User: The target is the terminase small subunit from Morganellaceae, possibly just one domain: AQTDTQESAQPFNLSNYGLNDMQVRFVEEYLIDLNRTAAYRRAGYKGEGNTAYVNASRLLRNAKVSRAIRDALGERSRRVKITQD

The starting antibody Fv, numbered sequentially along each chain, is: VH: DVQLQESGPSLVKPSQTLSLTCSVTGDSRDSNYWSWIRKFPGNRLEYMGYVNEEDGTLYNPSLKSRISITRDTSKNQYYLDLNSVTTEDTATYYCANITPVYWGQGTLVTVSA VL: DIVLTQSPATLSVTPGNSVSLSCRASQSVRRYLHWYQQKSHESPRLLIKAVSRTESGIPSRFSGSGSGTDFTLSINSVETEDFGMYFCQQSGYFPLTFGGGTKLEIK

Model: Every structure and change in binding here is predicted, not measured.

User: Heavy-chain Asn32 hydrogen-bonds to target Tyr30 and Arg36. Asparagine 32 to isoleucine: good idea or bad idea for binding?

Model: Neither, really. Predicted binding holds steady, so the parent stays. Isoleucine only grazes both residues, suggesting those bonds add little.

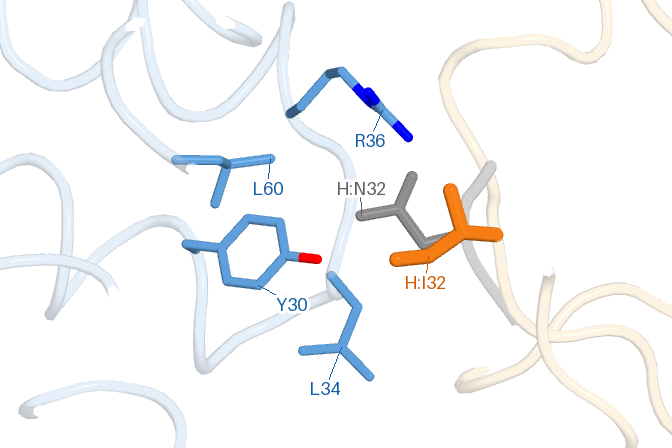
Heavy-chain asparagine 32 (gray) to isoleucine (orange), with target Tyr30 and Arg36 in blue. The close-ups each come from a single predicted structure, whose polar contacts are dashed; the text counts only contacts that most of the models share.

User: Rate heavy-chain asparagine 32 to proline plus light-chain tyrosine 32 to histidine. The tyrosine rests against target Ile32.

Model: Neutral, most likely; neither is kept. The modelled pose shifts, with proline against target Arg36 and histidine against target Leu31. New contacts may offset those lost.

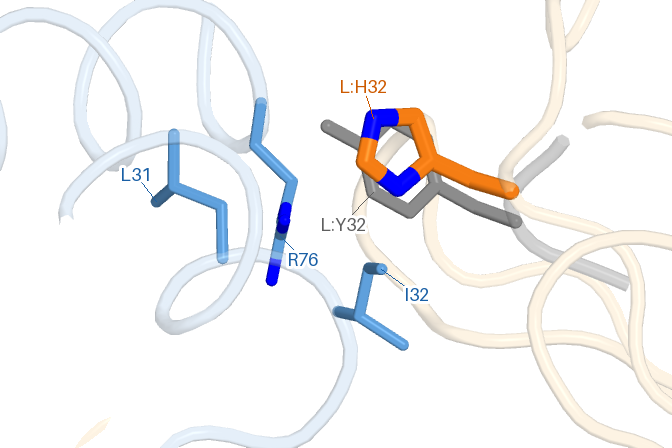
Light-chain tyrosine 32 to histidine, with target Leu31 and Ile32.

User: Light-chain Gly92 brushes target Arg76. Would glycine 92 to arginine make the binder better?

Model: Probably not; predicted binding looks unchanged, and glycine stays. Arginine skims target Pro11, Phe12 and Ala72, apparently too lightly to matter.

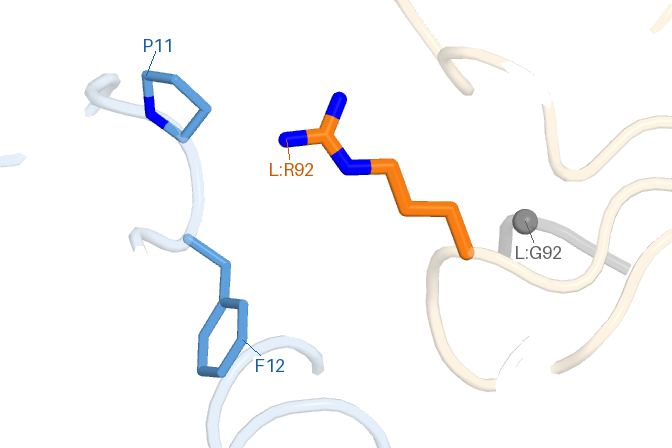
Light-chain glycine 92 to arginine, with target Pro11 and Phe12.

User: Can heavy-chain threonine 99 to glycine plus light-chain tyrosine 93 to leucine out-bind the parent? The old residues contact target Asp33 and Arg79, respectively.

Model: Yes, it is predicted to, and this design becomes the parent. Glycine grazes target Asp33 and Leu34, while leucine has no stable partner. The pose shifts, bringing heavy-chain Tyr33 onto target Tyr30 with a hydrogen bond. Reseating may explain the gain, but neither edit can be credited alone.

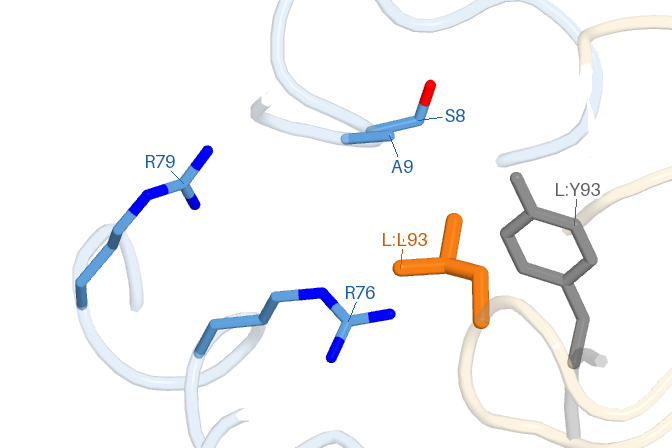
Light-chain tyrosine 93 to leucine, with target Arg76 and Arg79.

User: Light-chain Val51 makes no lasting target contact. Is valine 51 to isoleucine predicted to strengthen or weaken binding?

Model: Neither; predicted binding stays about the same, probably because isoleucine also misses the target. Valine stays.

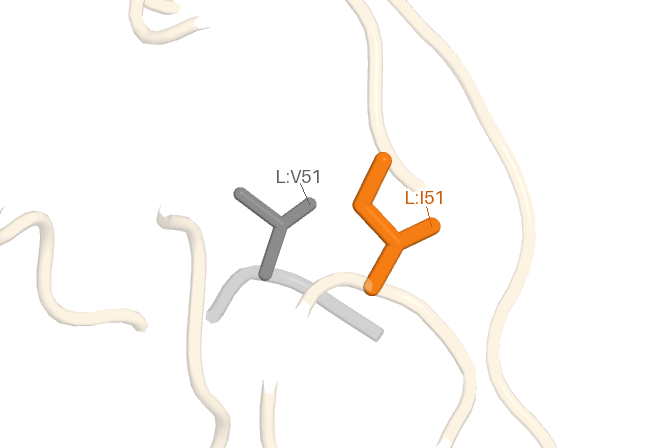
Light-chain valine 51 to isoleucine, with no target residue close enough to draw.

User: Heavy-chain Ile98 leans on target Leu34. Isoleucine 98 to glycine: good idea or bad?

Model: Good idea; predicted affinity rises, making this the parent. Glycine hardly touches the target, but backbone-to-backbone hydrogen bonds form from heavy-chain Gly99 to target Asp33 and from heavy-chain Asp30 to target Arg36. Removing bulk plausibly lets the main chains meet.

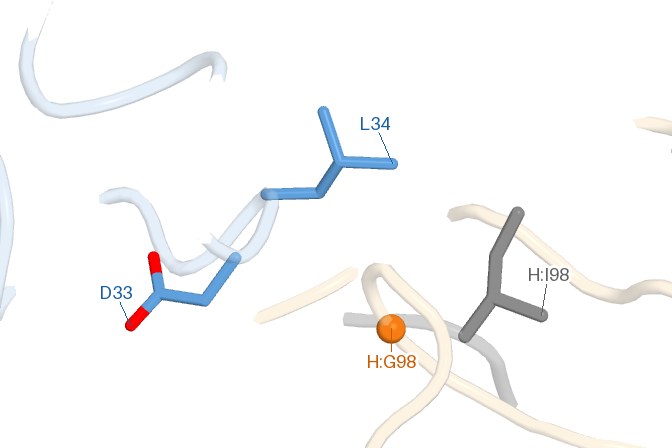
Heavy-chain isoleucine 98 to glycine, with target Asp33 and Leu34.

User: Rate heavy-chain serine 31 to threonine plus light-chain leucine 93 to phenylalanine. Serine hydrogen-bonds to target Leu34's backbone; leucine now contacts target Gln10.

Model: Most likely neutral, so the parent stands. Threonine meets target Asn35 and phenylalanine target Pro11, but the modelled pose shifts and sheds contacts with target Glu75, perhaps cancelling any gain.

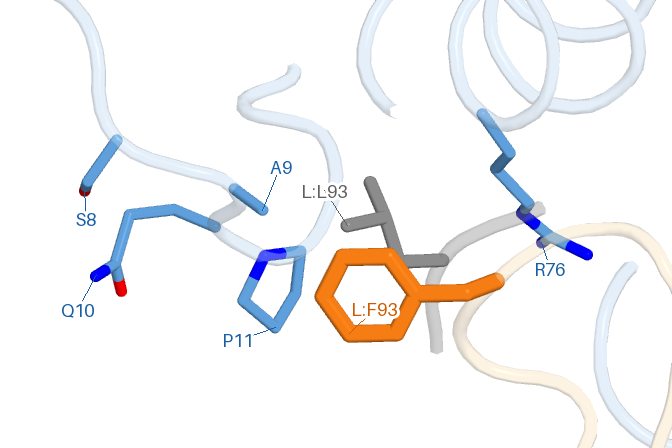
Light-chain leucine 93 to phenylalanine, with target Gln10 and Pro11.

User: Light-chain Tyr32 lies against target Leu31 and Ile32 and hydrogen-bonds to target Glu28's backbone. Would tyrosine 32 to arginine improve things?

Model: Probably not; predicted binding looks worse, so tyrosine stays. Arginine keeps only the Leu31 contact, and light-chain Arg31 loses its salt bridge to target Glu29. This hydrophobic patch may prefer a ring, consistent with histidine being tolerated earlier.

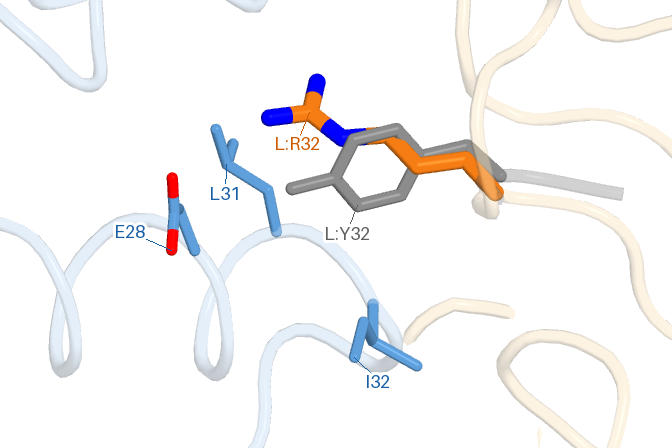
Light-chain tyrosine 32 to arginine, with target Glu28, Leu31 and Ile32.

User: Light-chain Ser91 just reaches target Leu31. Can serine 91 to threonine beat the parent?

Model: No, it is predicted to fall short and is dropped. Threonine lightly touches target Leu31 and Ile32; these contacts don't explain the loss.

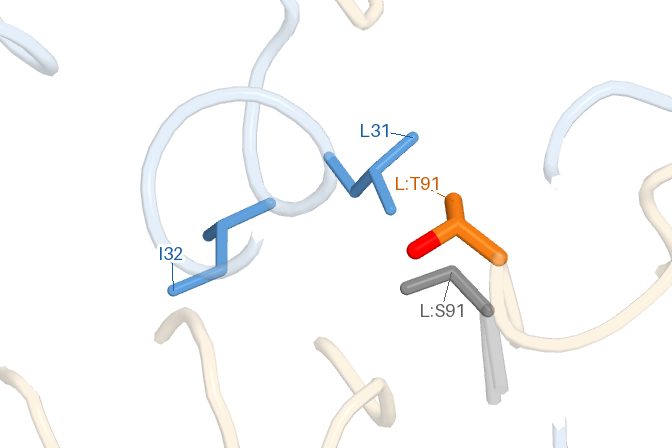
Light-chain serine 91 to threonine, with target Leu31 and Ile32.

User: Heavy-chain Gly99 shares a backbone hydrogen bond with target Asp33. Should glycine 99 to lysine strengthen or weaken binding?

Model: It is predicted to weaken it, so glycine stays. Lysine presses against target Ile32, Asp33 and Leu34, but the bond disappears. A side chain here probably holds the backbones apart.

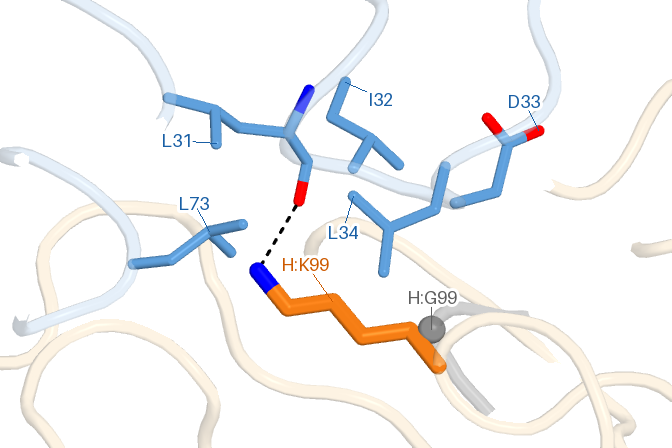
Heavy-chain glycine 99 to lysine, with target Ile32, Asp33 and Leu34.

User: Light-chain Leu93 sits against target Gln10. Leucine 93 to valine: good idea or bad?

Model: Neither, really. Computed binding holds steady, and leucine stays. Valine contacts target Gln10 and Pro11; this position seems to tolerate different hydrophobic shapes.

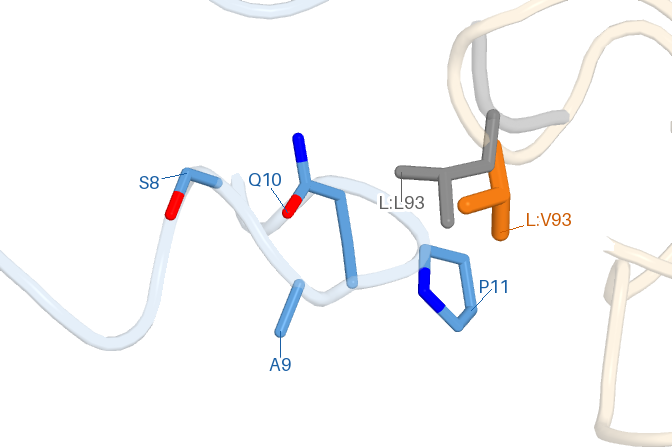
Light-chain leucine 93 to valine, with target Gln10 and Pro11.

User: Rate two heavy-chain edits together: threonine 57 to serine and leucine 58 to valine. Threonine grazes target Glu75; leucine covers target Leu73, Gly74 and Glu75.

Model: Beneficial, by prediction; this becomes the parent. Serine has no steady partner, and valine keeps Gly74 and Glu75. Heavy-chain Tyr50 now settles on target Leu73 and hydrogen-bonds to its backbone. The smaller pair may make room for that ring, though their effects can't be separated.

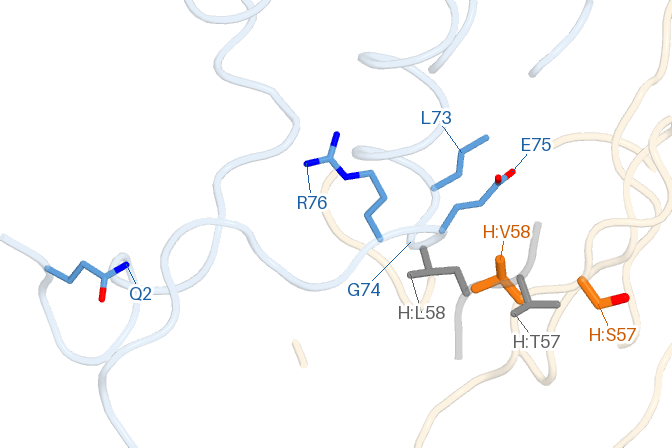
Heavy-chain threonine 57 to serine and leucine 58 to valine, with target Leu73, Gly74 and Glu75.

User: Would heavy-chain glutamate 53 to aspartate plus light-chain phenylalanine 94 to leucine make the binder better? Glutamate salt-bridges target Arg36; phenylalanine rests on target Leu73 and Gly74.

Model: Probably not; predicted binding looks far worse, and neither is kept. Both new residues retain those partners, but heavy-chain Tyr50 loses target Leu73, and heavy-chain Val58 loses target Gly74. Either conservative edit could be unsettling its neighbors.

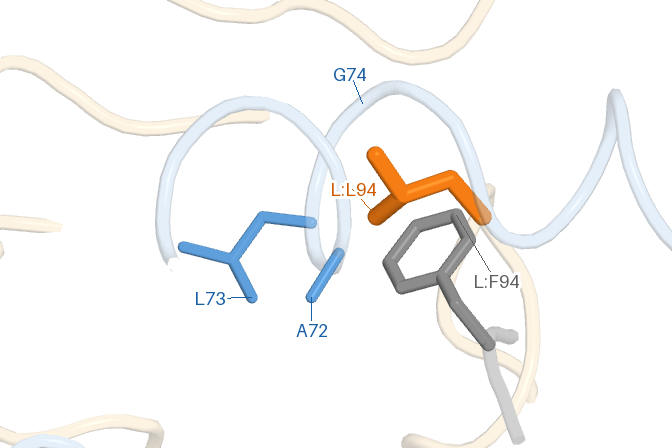
Light-chain phenylalanine 94 to leucine, with target Leu73 and Gly74.

User: Heavy-chain Tyr33 nestles among target Tyr30, Leu34 and Leu73. Can tyrosine 33 to asparagine out-bind the parent?

Model: No, it falls far short in the predictions, so tyrosine stays. Asparagine only brushes target Tyr30 and Leu34, the pose shifts, and heavy-chain Tyr50 loses target Leu73. A small polar residue probably cannot fill this hydrophobic site.

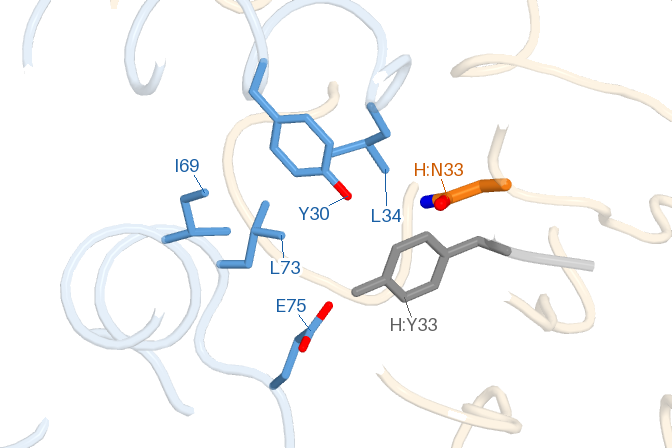
Heavy-chain tyrosine 33 to asparagine, with target Tyr30, Leu34 and Leu73.

User: Heavy-chain Asp30 contacts target Asn35 and hydrogen-bonds to target Thr37 and Arg36's backbone; heavy-chain Glu53 pairs with that arginine. Should aspartate 30 to proline plus glutamate 53 to valine strengthen or weaken binding?

Model: They are predicted to weaken it greatly and are dropped. The pose shifts, and neither new residue holds the target. Proline lacks a backbone amide hydrogen and valine lacks charge, so either could be responsible.

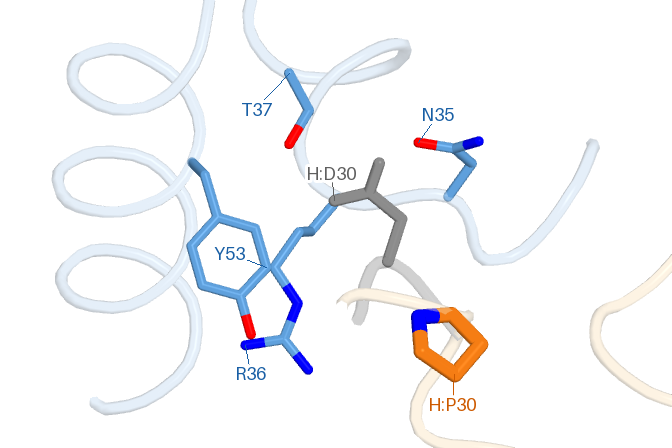
Heavy-chain aspartate 30 to proline, with target Asn35, Arg36 and Thr37.

User: Heavy-chain Ser31 now only skims target Leu34 and Arg36. Serine 31 to tyrosine: good idea or bad?

Model: Good idea; predicted affinity rises, and the edit is kept. Tyrosine lies across target Leu34 and Asn35 and hydrogen-bonds to the latter, probably covering surface that serine and threonine cannot span.

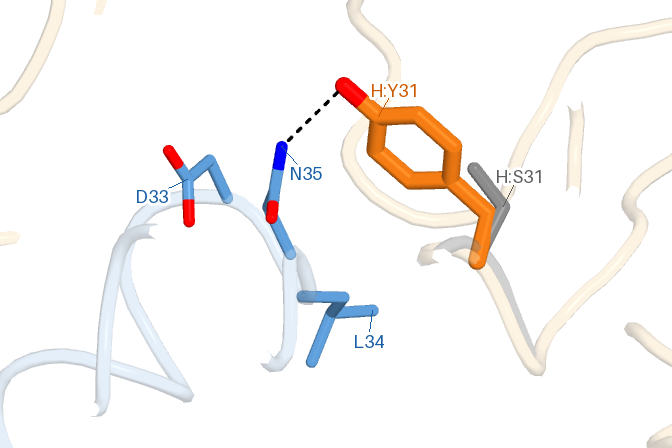
Heavy-chain serine 31 to tyrosine, with target Leu34 and Asn35.

User: Which design is best overall, and what does this target want?

Model: That last design, predicted to bind far better than the start: VH: DVQLQESGPSLVKPSQTLSLTCSVTGDSRDYNYWSWIRKFPGNRLEYMGYVNEEDGSVYNPSLKSRISITRDTSKNQYYLDLNSVTTEDTATYYCANGGPVYWGQGTLVTVSA VL: DIVLTQSPATLSVTPGNSVSLSCRASQSVRRYLHWYQQKSHESPRLLIKAVSRTESGIPSRFSGSGSGTDFTLSINSVETEDFGMYFCQQSGLFPLTFGGGTKLEIK

It carries heavy-chain Tyr31, Ser57, Val58, Gly98 and Gly99, plus light-chain Leu93.

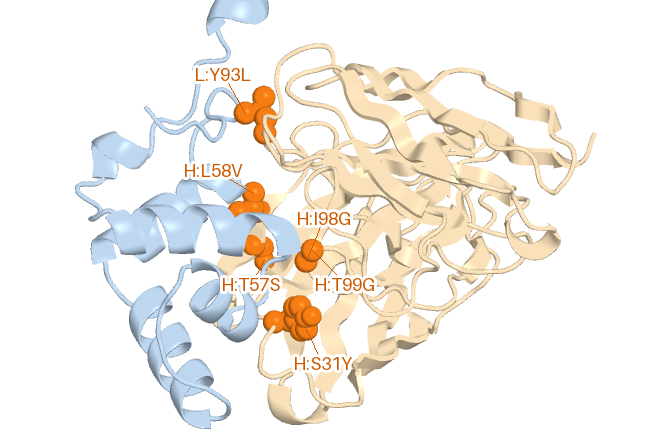
The final complex, with the target pale blue, the binder pale orange and the changed side chains as orange spheres.

The predictions favor aromatic rings on the target's hydrophobic patches: heavy-chain Tyr31 and Tyr33 around Leu34, heavy-chain Tyr50 and light-chain Phe94 on Leu73, and light-chain Tyr32 on Leu31 and Ile32. Polar contacts flank these. Heavy-chain Asp30 and Glu53 hold target Arg36 and Thr37, while light-chain Arg30, Arg31, Lys49 and Arg53 meet the target's acidic Glu28, Glu29 and Asp33, though no edit tests those basic residues.

They also favor glycine at heavy-chain 98 and 99 and the smaller pair at 57 and 58, apparently allowing a closer fit. They disfavor lysine at heavy-chain 99, threonine at light-chain 91, losing the ring at heavy-chain 33 or light-chain 32, and changing heavy-chain Glu53 together with either heavy-chain Asp30 or light-chain Phe94.